The starting design, a helical minibinder of 94 residues, sat against a largely helical surface of the phycoerythrocyanin alpha chain from Nostoc sp. Every structure and binding effect described here was predicted by computation, not measured.

Target sequence: MKTPLTEAISAADVRGSYLSNTEMQAVFGRFNRARAGLAAAQAFSNNGKKWAEAAANHVYQKFPYTTQMSGPQYASTPEGKSKCVRDIDHYLRTISYCCVVGGTGPLDEYVVSGLSELNSALGLSPSWYVAALEFVRDNHGLNGDVAGEANIYLNYAINALS

Starting design: DDPEILIAVLAVAIMLKEGGYSKKLKDQAISLVSNYIKENKGVKISKKKIKKIAKKLIKLDGKDLEDKYKLIEFLVIGFIEDPEFQKKVEKILS

The binder's first helix ran from target Arg35, past Phe31, to the target's N-terminus. Its second helix covered target Ile9, Tyr18, Leu19 and Phe28, while its fourth met target Leu38, Ala41, Tyr97 and Val100. Each candidate was made from the working design, the best so far, and compared with it.

## Candidate 1: helices 1 and 4

A8P/A11F/V76L ranked far worse. Binder Ala8 and Ala11 had rested on target Phe31, and binder Val76 on target Val100. All three side chains grew, which may have crowded the interface, but the candidate could not be placed reliably enough to tell.

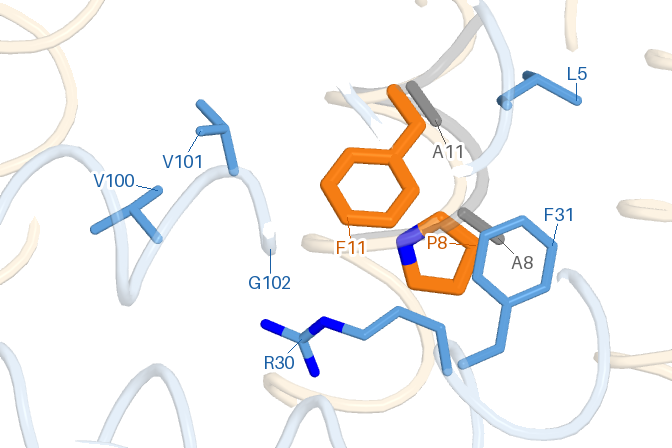
A11F and A8P, with old side chains in gray, new ones in orange, and target residues including Leu5, Phe31 and Val100 in blue. Throughout, dashed lines are the polar contacts of just the one model drawn; only those that persist from model to model count as bonds in the text.

## Candidate 2: position 8

A8Y ranked about the same, and the starting design stayed. Tyrosine kept alanine's contact with target Phe31 and reached target Ala34. Binder Ile7, however, lost target Ala34 and Leu38, so the ring seemed to trade one patch of packing for another.

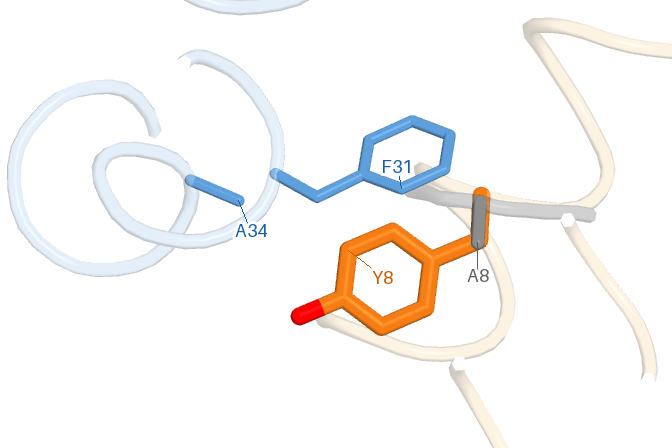
A8Y beside target Phe31 and Ala34.

## Candidate 3: helices 2 and 4

With V33T/F79V/I80Q, the design ranked far worse. The original side chains had covered target Phe31, Leu38 and Ala41, respectively. No dependable pose emerged; smaller or more polar replacements probably suited these nonpolar partners poorly.

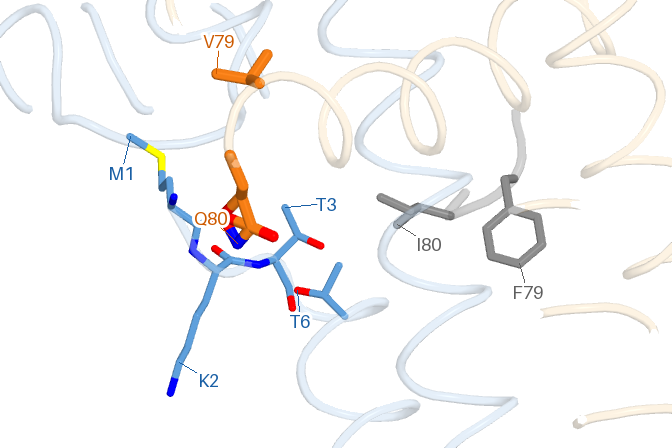
I80Q and F79V with target Met1, Lys2, Thr3 and Thr6, the old binder overlaid on the new pose.

## Candidate 4: helices 1 and 2

P3Q/E4I/I14L/Q28A ranked far worse. Binder Pro3 and Glu4 had met target Arg35, the latter through a salt bridge, and binder Ile14 had touched target Thr3. Binder Gln28 had hydrogen-bonded to the backbone of target Leu19. Isoleucine and alanine could not supply those polar links, a possible explanation, though the new pose was uncertain.

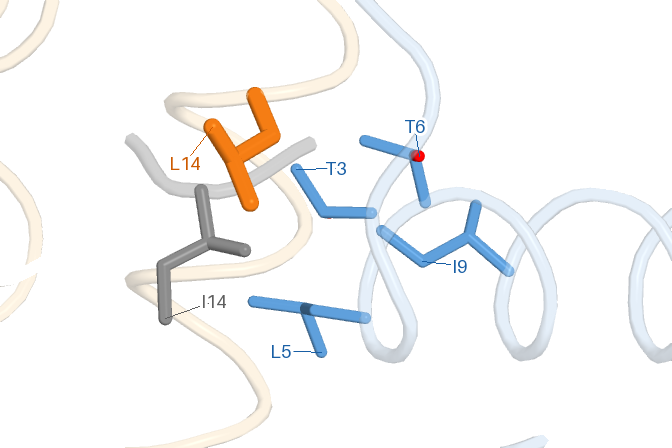
I14L near target Thr3, Leu5, Thr6 and Ile9, the old binder overlaid on the new pose.

## Candidate 5: three helices

The combination I7Y/V33W/I80Q ranked worse. Large rings replaced binder Ile7, which had nestled among target Ala34, Leu38 and Val100, and binder Val33, beside target Phe31, while position 80 turned polar. Crowding was plausible, but there was no trustworthy pose to confirm it.

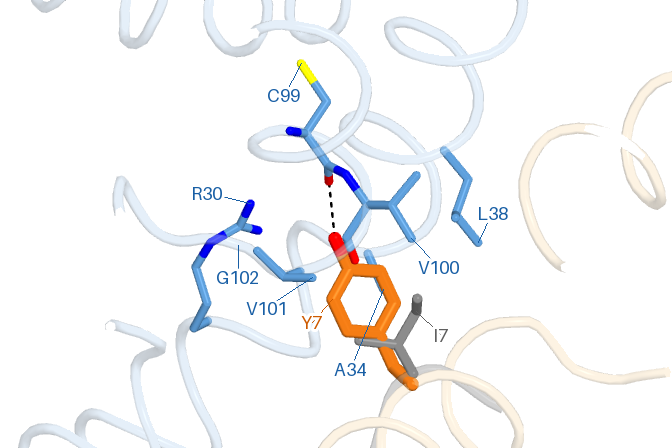
I7Y among target Arg30, Ala34, Leu38 and Val100.

## Candidate 6: position 29

A29W left the ranking essentially unchanged and was not kept. In helix 2, alanine had touched target Leu5 and Ile9; tryptophan also reached target Ala8, Leu19, Met24, Val27 and Phe28. Losing the salt bridge to target Arg35 and the hydrogen bond to target Ser10 may have offset this broader packing.

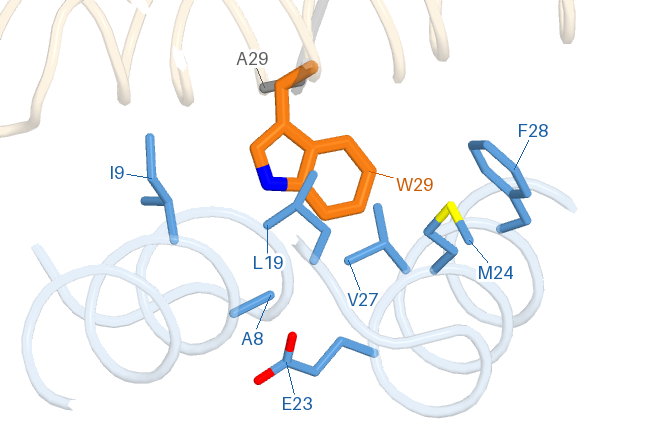
A29W with target Ile9, Leu19, Met24, Val27 and Phe28.

## Candidate 7: position 36

On its own, Y36M ranked far worse. The helix 2 tyrosine had lain against target Phe28 and Phe31 and hydrogen-bonded to target Asn32. Methionine offered neither ring nor hydroxyl, and the binder's placement became uncertain, suggesting that tyrosine served as an anchor.

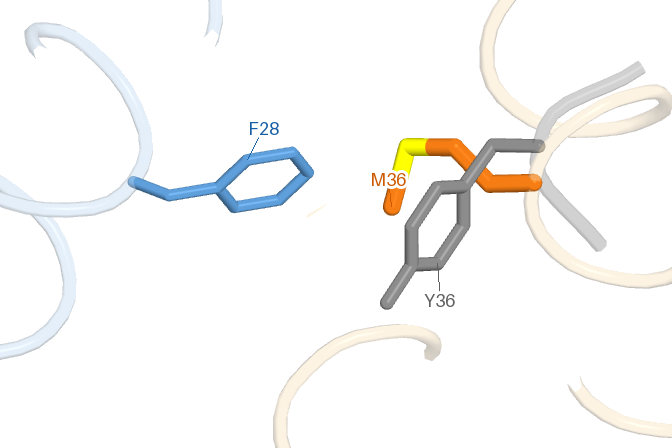
Y36M beside target Phe28, the old binder overlaid on the new pose.

## Candidate 8: positions 4, 7 and 73

E4A/I7P/E73D ranked worse. It removed the acid paired with target Arg35, shortened the one lying on target Tyr97, and replaced the well-packed binder Ile7 with proline, which can disturb a helix. Without a reliable pose, the cause remained open.

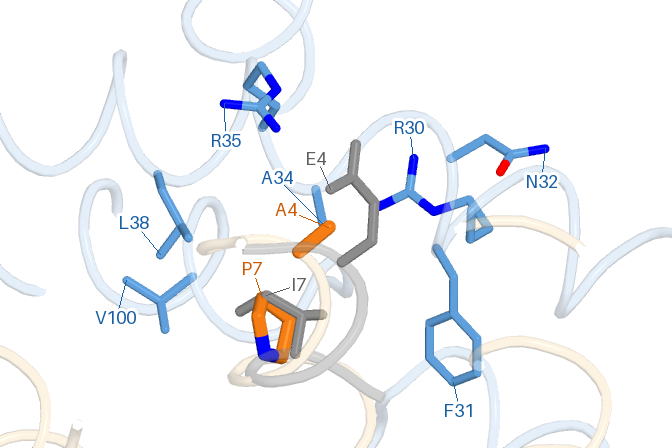
I7P and E4A near target Phe31, Ala34, Arg35 and Leu38.

## Candidate 9: helix 1 and a loop

I7V/A8P/K70D ranked better and became the working design. Binder Val7 kept target Ala34 and Leu38 but released Val100, while binder Pro8 stayed on target Phe31. Binder Pro3 gained target Ala34, and binder Tyr36 bonded to the backbone of target Asn32. The helices may have seated more favorably, even though the binder's new loop residue Asp70 lay near the like-charged target Glu109. No single change could be credited.

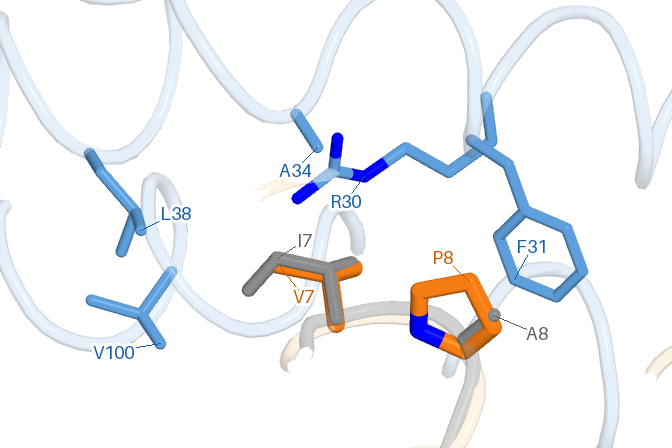
I7V and A8P with target Phe31, Ala34, Leu38 and Val100.

## Candidate 10: positions 3, 11, 21 and 28

P3F/A11Y/Y21K/Q28I ranked far worse. Rings replaced the compact binder Pro3 and Ala11, and the side chains bonded to target Ser10 and the Leu19 backbone were gone. Either bulk or lost bonds could have mattered; the model settled on no convincing arrangement.

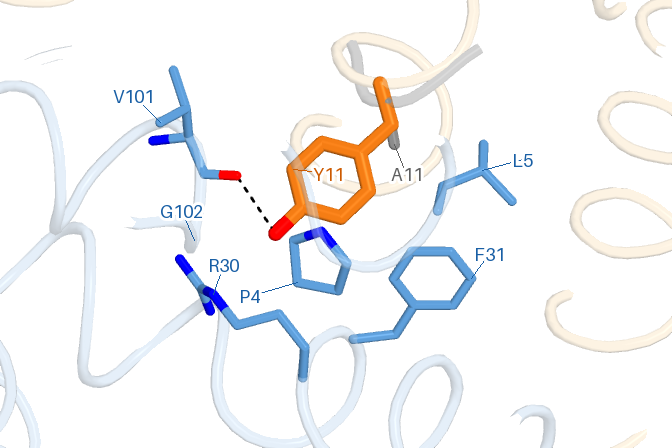
A11Y near target Leu5, Arg30, Phe31 and Val101.

## Candidate 11: position 72

The single change I72E ranked better and was carried forward. In helix 4, isoleucine had packed against target Met1 and Val101, whereas glutamate only grazed Met1. Binder Glu73 and Val76 took up packing on that methionine, although binder Glu18 lost its bond to it. The benefit may have come from this rearrangement, since glutamate's own contacts did not explain it.

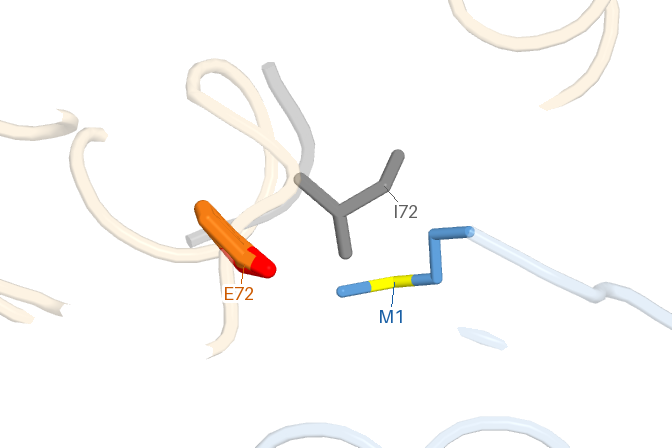
I72E beside target Met1, the old binder overlaid on the new pose.

## Candidate 12: positions 3, 22, 29 and 71

Together, P3M/S22K/A29L/L71F ranked far worse. Binder Pro3 had fitted against target Ala34, Arg35 and Leu38; methionine merely brushed Leu38, and binder Asp2 lost its salt bridge to target Arg35. Binder Leu29 gave up target Leu5, and binder Phe71 made no lasting contact. These losses apparently outweighed a new hydrogen bond from binder Lys22 to the backbone of target Asp13.

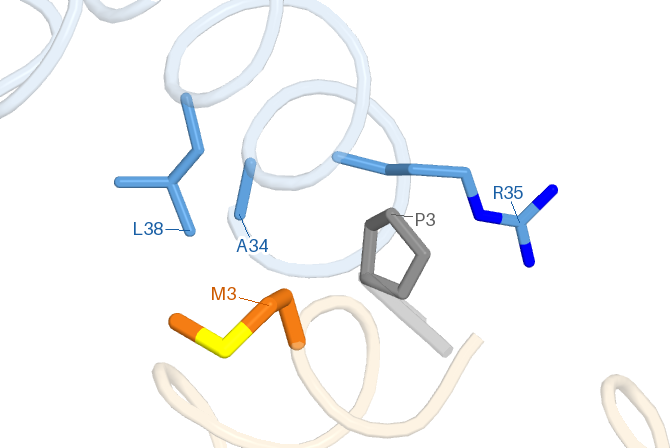
P3M with target Ala34, Arg35 and Leu38.

## Candidate 13: positions 7, 8 and 80

V7I/P8A/I80E ranked far worse. It undid the helix 1 changes and put a charge where binder Ile80 had met target Ala41, Tyr97 and Val100. Burying an acid there would probably be costly, but the pose was unreliable and the reversions could have contributed.

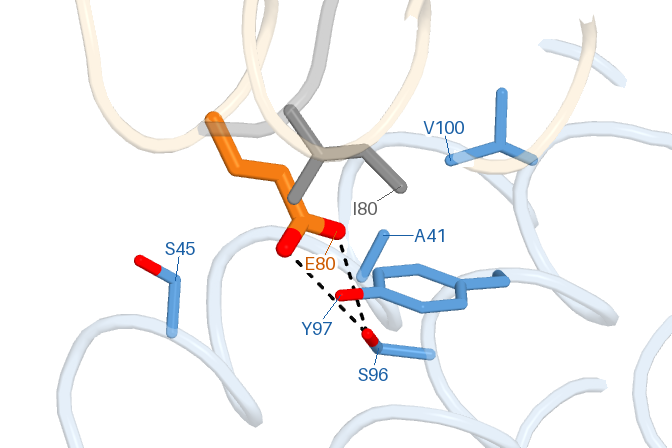
I80E among target Ala41, Ser45, Tyr97 and Val100.

## Candidate 14: position 21

Y21V ranked level with the working design and was set aside. Valine in this loop kept target Ile9 and met target Asp13, but lost the hydrogen bond to target Ser10. That bond appeared dispensable, or was balanced by renewed contacts with target Met1.

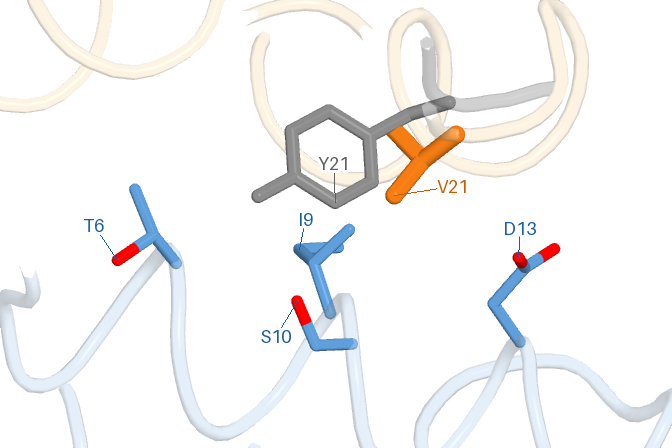
Y21V near target Thr6, Ile9, Ser10 and Asp13.

## Candidate 15: positions 10, 18, 40 and 80

The design carrying L10Y/E18T/N40H/I80Q ranked far worse. Binder positions 10 and 18 remained marginal contacts. Binder His40 hydrogen-bonded to target Asn32, but binder Tyr36 lost packing and a backbone bond there. Binder Gln80 bonded to target Ala41 and Ser45 while leaving Tyr97 and Val100. The new hydrogen bonds seemed a poor exchange for the lost packing.

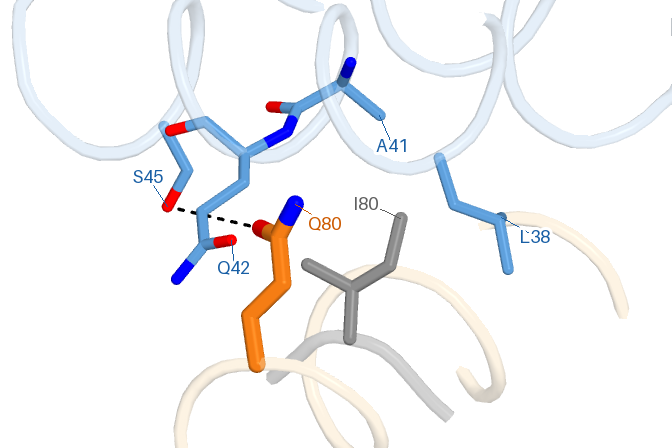
I80Q with target Leu38, Ala41, Gln42 and Ser45, the old binder overlaid on the new pose.

## Candidate 16: glycine at position 8

P8G ranked far worse. Proline's ring had rested on target Phe31, which glycine scarcely reached. The binder also lost the Asp2 salt bridge to target Arg35 and the Tyr36 bond to the backbone of target Asn32. Proline probably supplied both nonpolar surface and local rigidity.

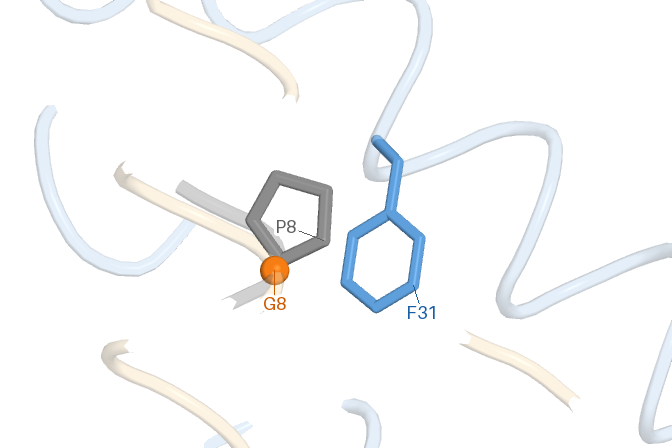
P8G beside target Phe31.

## Candidate 17: tyrosine at position 72

With E72Y, the candidate ranked worse. Tyrosine engaged target Met1, Pro106 and Glu109, hydrogen-bonding to the last, where glutamate had made little contact. Yet binder Glu73 and Val76 came away from target Met1, suggesting that the ring gained its contacts at its neighbors' expense.

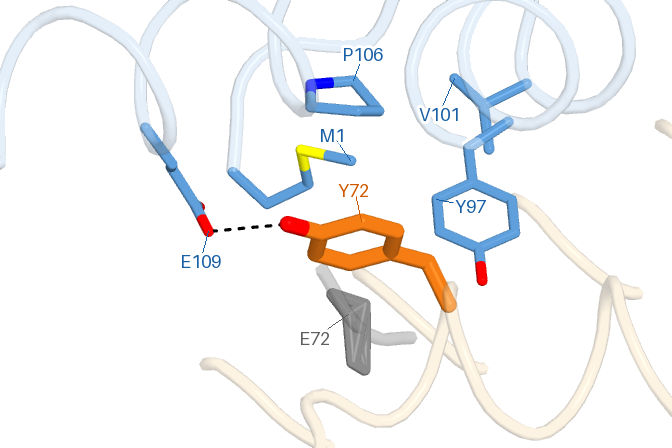
E72Y with target Met1, Pro106 and Glu109, the old binder overlaid on the new pose.

## Candidate 18: positions 3, 7, 72 and 73

P3V/V7I/E72I/E73D ranked worse. Of proline's partners, binder Val3 kept only target Leu38, and binder Ile7 added none to valine's. Binder Ile72 skimmed target Val101, while binder Asp73 shifted from target Met1 to Tyr97 and Pro106. Lost links to target Arg35 and Asn32 offered a possible explanation, as did reversing the favorable I72E.

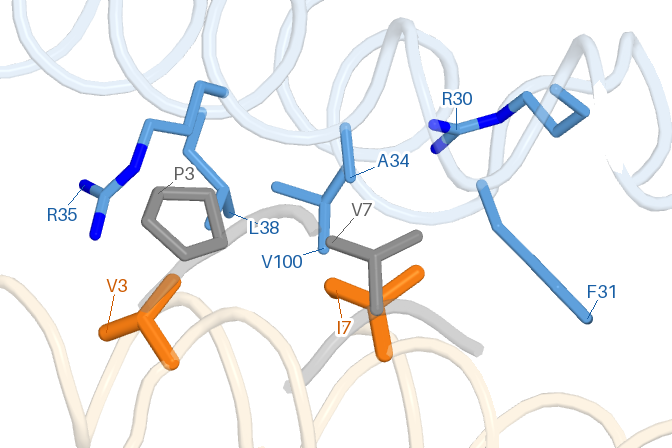
V7I and P3V near target Phe31, Ala34, Arg35 and Leu38.

## Candidate 19: positions 1, 11, 82 and 84

D1S/A11F/D82N/E84K ranked slightly better and was adopted. Binder Phe11 kept alanine's partners, target Leu5 and Phe31, and extended to target Ile9, Leu19 and Val27. Filling this nonpolar hollow was a plausible source of the gain, although the other changes, which made no steady contacts, also reduced the binder's negative charge. A11F had appeared in the far worse first candidate, so its value may have depended on its surroundings.

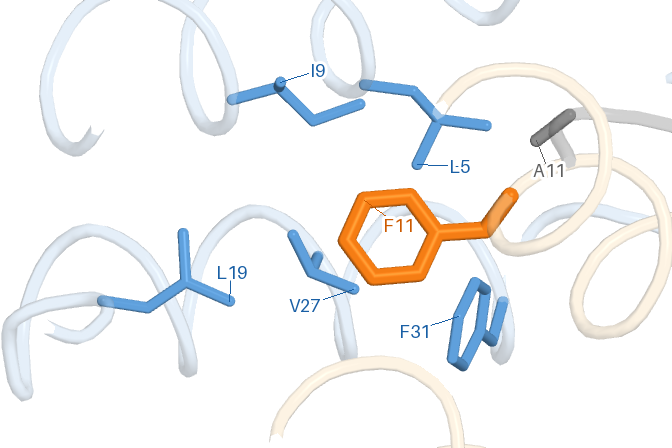
A11F among target Leu5, Ile9, Leu19, Val27 and Phe31.

## The final design

Candidate 19 was the best overall. It carried D1S/I7V/A8P/A11F/K70D/I72E/D82N/E84K and ranked far better than the start, with an interface predicted at moderate confidence.

Final sequence: SDPEILVPVLFVAIMLKEGGYSKKLKDQAISLVSNYIKENKGVKISKKKIKKIAKKLIKLDGKDLEDKYDLEEFLVIGFIENPKFQKKVEKILS

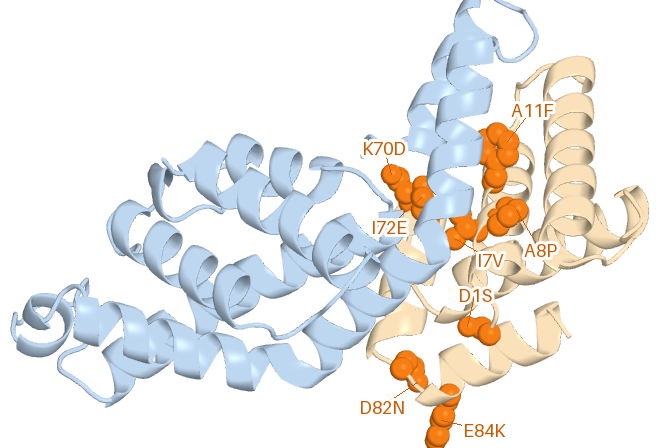
The final complex, with the target in pale blue, the binder in pale orange and side chains that differ from the start as orange spheres.

## What the target favored

The predictions favored nonpolar coverage of target Phe31 and its surroundings, with side chains sized to the space. On binder helix 1, that meant compact Pro3, Val7 and Pro8, with room for Phe11 in the hollow by target Leu5 and Val27. Helix 2 supplied Leu25, Leu32, Val33 and the ring and hydroxyl of Tyr36. Helix 4 presented hydrophobic Val76, Phe79 and Ile80. Single changes most clearly supported tyrosine over methionine at binder position 36, proline over glycine at 8, and glutamate over isoleucine or tyrosine at 72.

Polar links bordered this core in the final model: binder Asp2 and Glu4 paired with target Arg35, binder Glu81 with target Arg93, binder Glu72 with target Thr3, and binder Gln28 with the backbone of target Leu19. Candidates that replaced binder Pro3 or Gln28, or made position 80 polar, always ranked worse, though each carried other changes too. The predictions generally did not reward extra bulk or hydrogen bonds gained at the cost of neighboring contacts.